The target is a low affinity immunoglobulin epsilon Fc receptor-like protein from Aplysia californica, or possibly one domain of it: MTHIFFLLIPGSTSSVDNCPSKLPRDKFLQYFQGICYEFAVTTYRHFYTATRECSQKGGLLALIKSEEINSFIQTELHDTYNERYDTWIGLDDANGEKKFTWADGSDVKYENWAPNEGERFHAGIDACATIDPVNGTWIDYPCKGYRFEEVKPYICQFNVIQPSTTQAPNTQAPTTEELTVRMVT

The starting design is a 63-residue minibinder: QRRRRVRMYRLRDNENGDPVYLVIVVDDDDVELYLMVVRDGQVEFYKINPDGSTELVDTEPLN

Co-folded model of the target and the binder:
């Protein structure tokens, strides 16, 4: 055993360079705690449209599963982007059980509802959550806008891409070159 | 940058058991208050006037 075996810290490439390549490398793309976040603060959408746009890029509306993520998002919205409007996050109660769940299907454990917020709308009204950039608390709205339909900013998140390993060593599957040679003959 | 801001607060159900919400709409310096009532597969909106009277201003399907 040698002291030279000290591994580099995982994420020596822990910048936006690890984010999916199709995402623009602009000021709206951030990296935090192993997740890429895209802040859509110039393209306001209704909730389901925002959900679809995140999904079409291969992501989800933001999952705020810890106080650290909540503070990161709030601080970026407020200080970096000067956003003051309630911003869609990936939390709704439209799953038939009338219980808030994250867009990845997981249950809510960390919560940061503003006072008197986060109670489900009854009688078949689905509720969708936002984060308030001013104080970081969550506020729910009807997912269907009705008379007071509003477009809002939103945040997508994306898993980092796995490094391409090119699979050079000891592959067990035949390579394309190997298959091509067999067919020629 | 300036967007209309809407807040909704669940109130006690009315005497028929219908869910009722207070809706506060802030647009710059203007503040409007509404009741949103859910009944019979509909969502009804009542404007609350400064004198406390209400008037139905919209009805939409719940779904």
């Amino acid at each position: 055993m040698t002291h030279i075996f000290f591994l580099l810290i995982p994420g020596s490439t822990s910048s936006v360079d690890n984010c999916p390549s199709k995402l623009p490398r602009d000021k709206f793309l951030q990296y935090f705690q192993g997740i890429c976040y895209e802040f859509a603060v110039t393209t306001y959408r209704h909730f389901y449209t925002a959900t679809r746009e995140c999904s079409q890029k291969g992501g989800l509306l933001a999952l705020i599963k810890s106080e650290e993520i909540n503070s990161f998002i709030q601080t970026e919205l407020h200080d970096t982007y000067n956003e003051r409007y309630d911003t869609w996050i990936g939390l709704d109660d439209a799953n038939g059980e009338k219980k808030f769940t994250w867009a990845d299907g997981s249950d809510v454990k960390y919560e940061n509802w503003a006072p008197n917020e986060g109670e489900r709308f009854h009688a078949g009204i689905d509720a969708c959550a936002t984060i308030d950039p001013v104080n970081g608390t969550w506020i729910d709205y009807p997912c269907k806008g009705y008379r007071f339909e509003e477009v809002k900013p939103y945040i997508c998140q994306f898993n980092v891409i796995q490094p391409s390993t090119t699979q050079a060593p000891n592959t067990q599957a035949p390579t394309t070159e190997e298959l091509t040679v067999r067919m020629v003959t | 940058q300036r967007r209309r801001r809407v807040r909704m607060y669940r109130l006690r159900d009315n005497e028929n058991g219908d869910p009722v919400y207070l809706v506060i709409v802030v647009d710059d310096d203007d503040v409007e208050l509404y009741l949103m009532v859910v009944r019979d597969g509909q969502v009804e909106f009542y404007k609350i006037n400064p004198d406390g009277s209400t008037e139905l201003v919209d009805t939409e399907p719940l779904n």

The site is mostly loops, with a short stretch of strand at I139, Y141 and P142. The binder's strands cover the target's Y146, R147 and F148 and reach across to F121 through I125, while its N-terminal end lies against the target's Y44 and Y85. All structures and binding effects here are computed predictions, not laboratory measurements.

The first design combines R3L, Y34R and V43S, and its predicted affinity declines from the start. The original side chains rest on target aromatics: R3 on Y44 and Y85, Y34 on F148, and V43 on Y146. The variant has no reliable pose, so lost nonpolar contact is only a plausible explanation.

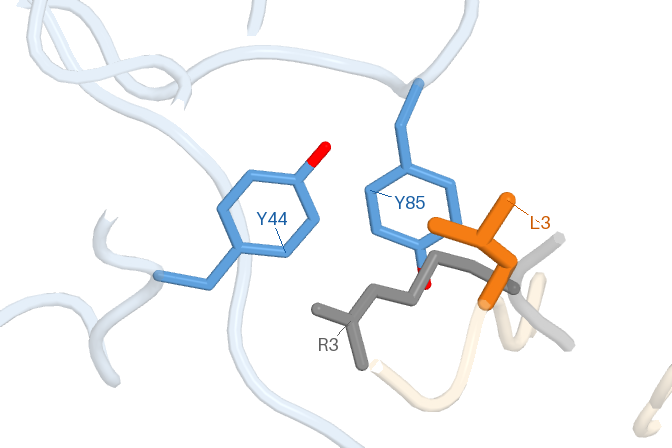
R3L near target Y44 and Y85, with the old side chain gray, the new one orange and target residues blue. In every panel, a dashed line is a polar contact in that particular model; the text counts only contacts that most of the models share.

R3P alone improves predicted affinity and is kept. Proline, in the N-terminal loop, touches the same target Y44 and Y85 as arginine, and binder R10 gains a hydrogen bond to the target's R120 backbone. Proline restricts backbone motion, so it may steady the loop.

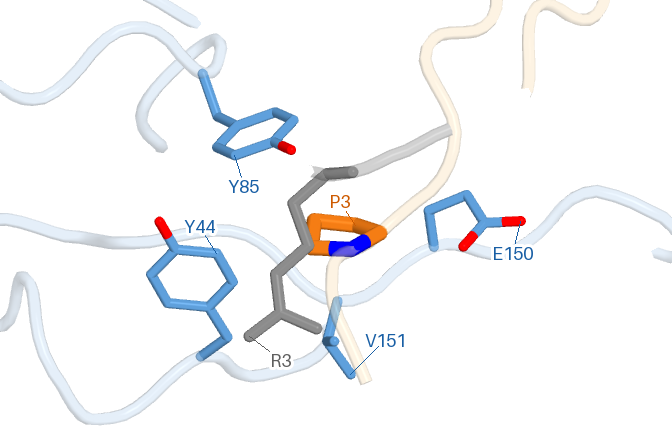
R3P with target Y44, Y85, E150 and V151.

The design containing R10D is expected to bind more loosely than the best design so far. In the first strand, arginine donates that hydrogen bond to target R120. Aspartate, shorter and a poor donor, only grazes R120 and H122.

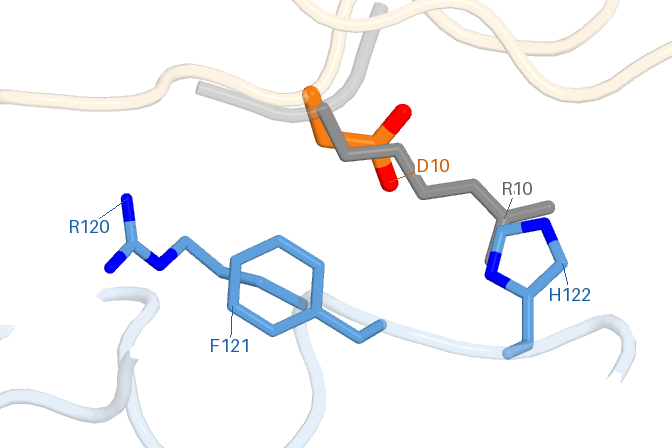
R10D with target R120, F121 and H122.

R10Y, D58F and L62F together bring a steep decline in predicted affinity. Y10 loses the bond to target R120. F58, in the fifth strand, lies against target R147 but cannot keep aspartate's salt bridge. F62, in the C-terminal loop, shifts from target G124 to I125 and Y146. The lost polar bonds probably matter, though their shares are unknown.

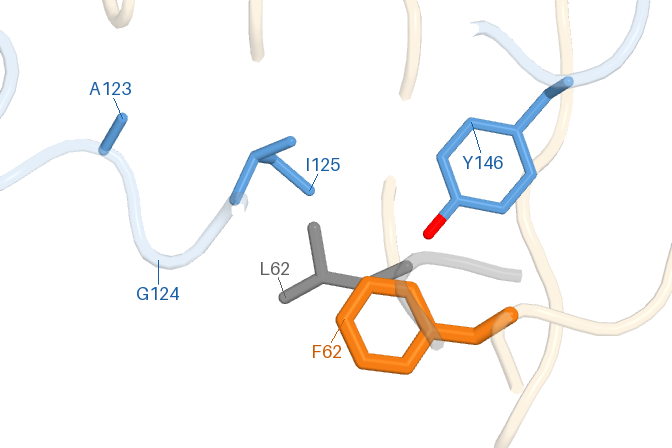
L62F with target A123, G124, I125 and Y146.

Combining Y34E, V43S and E60Q greatly weakens predicted affinity and leaves no dependable pose. Beforehand, Y34 covers target F148, V43 and E60 touch Y146, and E60 bonds to the R147 backbone. Both designs that make positions 34 and 43 more polar lose their pose, suggesting that this aromatic patch needs nonpolar cover.

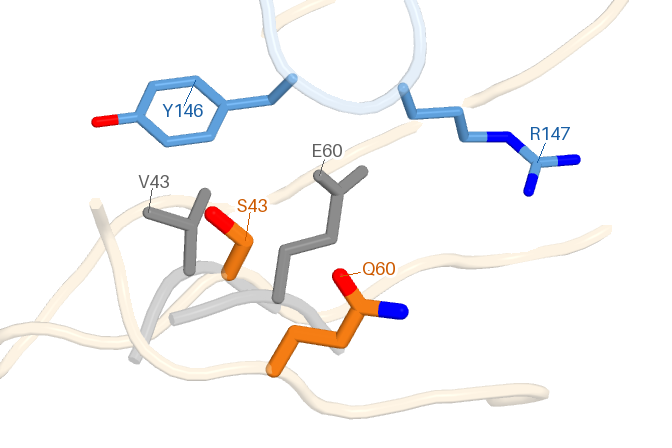
E60Q and V43S near target Y146 and R147, with the variant laid onto the earlier pose.

With Y34I, the design is predicted to bind about as tightly, and Y34 stays. Isoleucine in the third strand still meets target F148, so a ring seems dispensable here. Elsewhere, gains such as binder M36 touching target Y146 may offset the loss of the salt bridge between binder D58 and target R147.

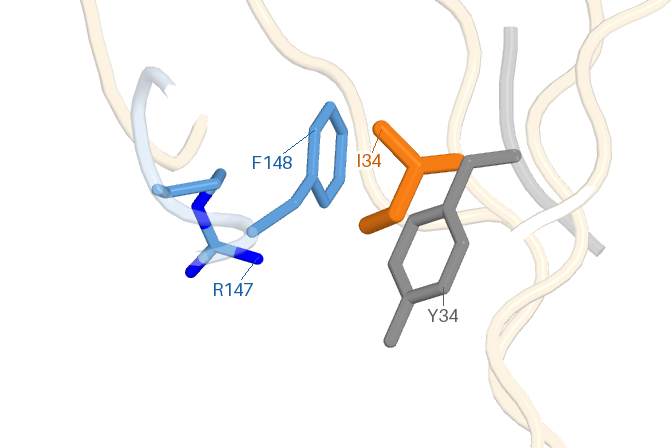
Y34I with target R147 and F148.

L62F on its own lowers predicted affinity. Phenylalanine keeps leucine's contact with target G124 and its backbone bond to Y146, and adds I125, but binder R10 loses its bond to target R120. The rigid ring may nudge the binder out of position; the local contacts alone do not explain the decline.

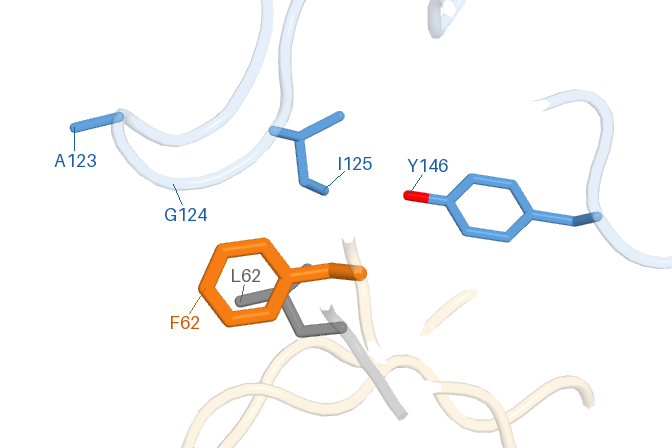
L62F with target A123, G124, I125 and Y146.

M8Y strengthens predicted binding and is carried forward. Like methionine, this first-strand tyrosine lies on target F121 and P142 and bonds through its backbone to R120, but it also touches and hydrogen-bonds to E150. A ring tipped with a hydroxyl seems suited to a nonpolar patch with an acidic rim. Binder N63 gains bonds to the target's G124 and D126 backbone, while binder R7 loses its links to target D86 and Y141.

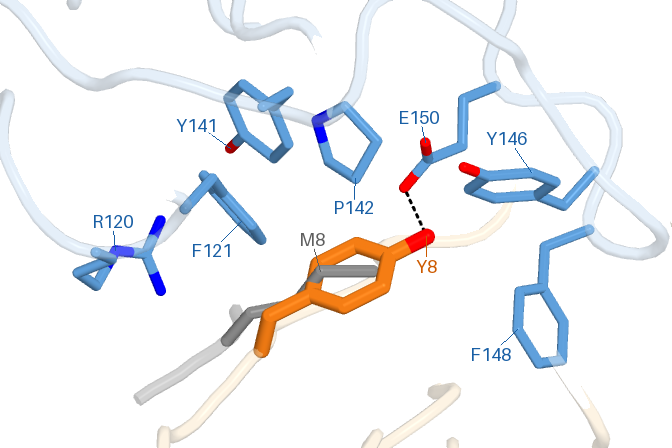
M8Y with target R120, F121, P142 and E150.

The design carrying V6I, V25A and L62K is expected to bind more tightly and becomes the best design so far. Each position keeps its target partners: F148 and E150 for I6, F148 for A25, and G124, I125 and Y146 for K62. Binder R7 regains its salt bridge with target D86, and binder P3 reaches target V151. No single mutation can be credited.

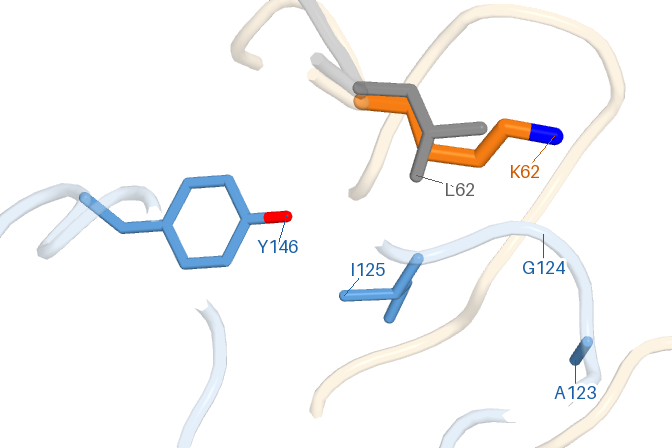
L62K with target A123, G124, I125 and Y146.

R4E gives a decline in predicted affinity. This first-strand arginine only brushes target R147 and F148, and glutamate makes no lasting contact. Its binder neighbor P3, however, lets go of target Y44 and Y85. Reversing the charge near an acidic surface may displace the whole segment.

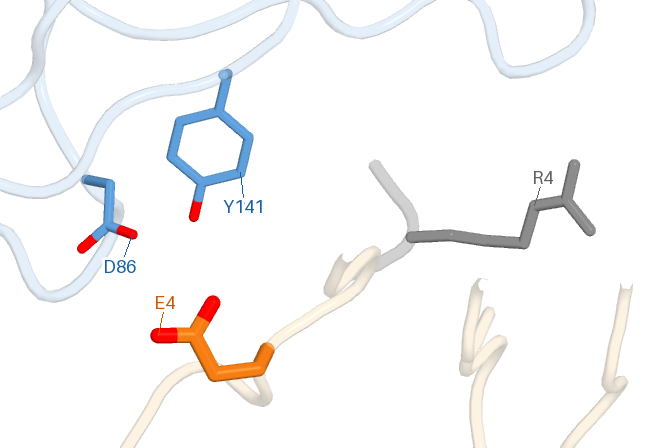
R4E with target D86 and Y141, the old binder laid onto the new pose.

I6E sharply weakens predicted affinity. Isoleucine sits against target F148 and E150; glutamate keeps F148, trades E150 for Y141 and forms a salt bridge with K152. Binder Y8 also leaves target E150, and P3 loses its backbone bond to target Y85. The new salt bridge apparently cannot pay for placing an acid among aromatic and acidic neighbors.

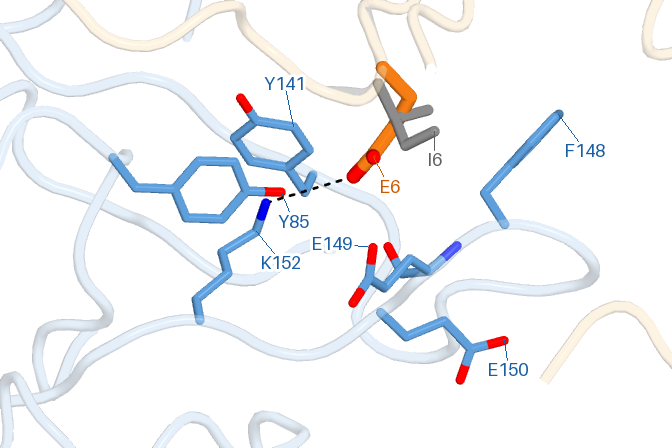
I6E with target Y141, F148, E150 and K152.

The design containing P3R is predicted to bind much more loosely. The restored arginine still touches target Y44 and Y85, but lacks proline's contact with V151 and backbone bond to Y85. This reversal supports the idea that proline's shape organizes the loop.

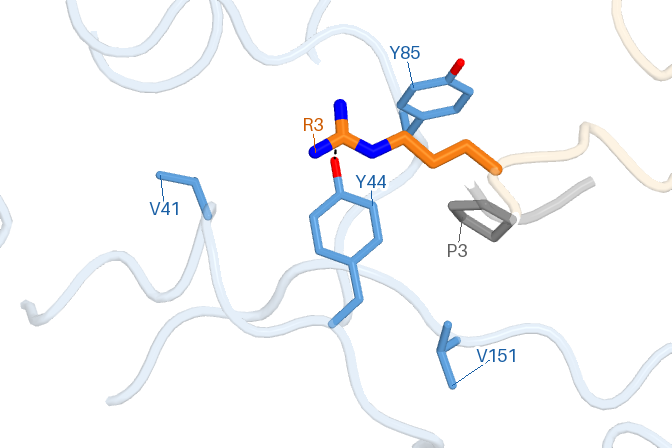
P3R with target V41, Y44, Y85 and V151.

I6V, D58E and E60M together reduce predicted affinity. V6 keeps target F148 but no longer reaches E150. E58 preserves the salt bridge to target R147 without aspartate's close packing, and M60 stays on target Y146 but loses the bond to the R147 backbone. Any of these losses could contribute.

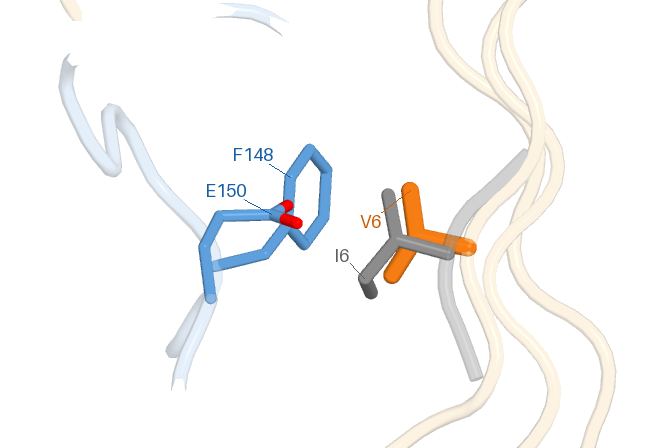
I6V with target F148 and E150.

R2K, R5L and I6L improve predicted affinity, and all are kept. The N-terminal segment moves off target Y44 and Y85. K2 leaves Y85 to lie along target R147 through E149 and bond to the Y146 backbone. L5 also leaves Y85, settling on target Y141, F148 and E150, while L6 gives up F148 and E150 and just skims Y141. Binder P3 and L5 both form backbone-to-backbone hydrogen bonds with target E149, much as paired strands do.

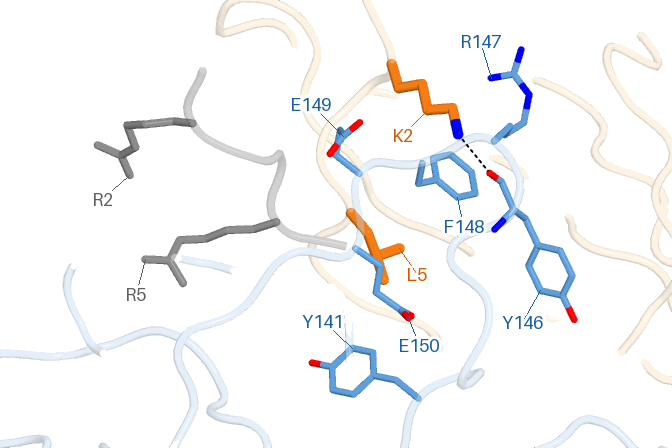
R2K and R5L with target Y141 and Y146 through E150, the old binder laid onto the new pose.

With K2F, L5W and Y34W, the design is expected to bind far more loosely. F2 and W5 keep none of their predecessors' steady contacts, and binder P3 loses its bond to target E149. W34 remains on target F148 and touches R147, but without the hydrogen bond tyrosine now makes there. The large rings may not fit the new N-terminal arrangement.

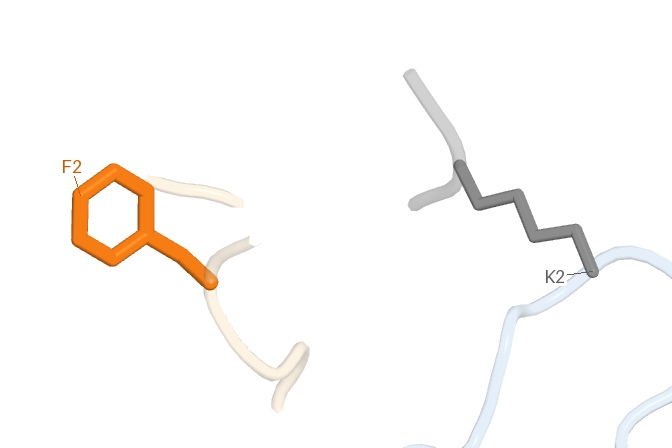
K2F, with the old binder laid onto the new pose and no target residue close enough to draw.

L5R lowers predicted affinity. Arginine abandons leucine's place on target Y141, F148 and E150 and returns to Y85. Binder K2 and P3 go back to Y85 too, with K2 losing its bond to target Y146. This single reversal suggests that leucine anchors the shifted segment.

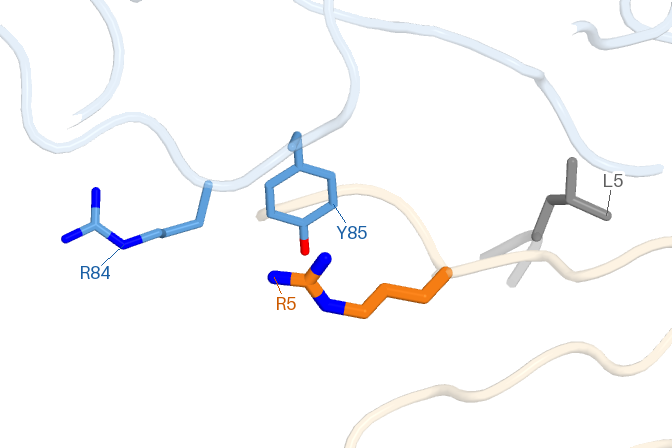
L5R with target R84 and Y85, the old binder laid onto the new pose.

The best design overall carries R2K, R3P, R5L, V6L, M8Y, V25A and L62K. It has a confidently modelled interface and is predicted to bind far better than the start: QKPRLLRYYRLRDNENGDPVYLVIAVDDDDVELYLMVVRDGQVEFYKINPDGSTELVDTEPKN

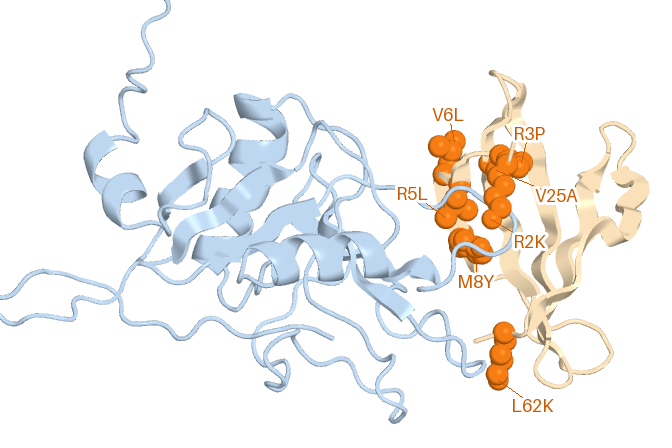
The final complex, with the target pale blue, the binder pale orange and side chains that differ from the start as orange spheres.

The predictions favor a binder that covers the target's Y146 and F148 with largely nonpolar side chains, here at positions 23, 25, 34, 36, 43 and 45. At the N-terminus they favor proline at 3 and leucine at 5, whose backbones pair with target E149, with K2 alongside. Position 8 suits tyrosine, lying on target F121 and P142. Polar bonds surround this cover: binder R10 to the target's R120 backbone, binder D58 and E60 to target R147, and the binder's C-terminal loop to the backbone of target A123, G124, D126 and Y146.

The predictions disfavor acids at binder positions 4, 6 and 10, arginine at 3 or 5, and phenylalanine at 62. Large rings at 2 and 5, and charged or small polar residues at 34 and 43, also look risky, although those appear only in combination.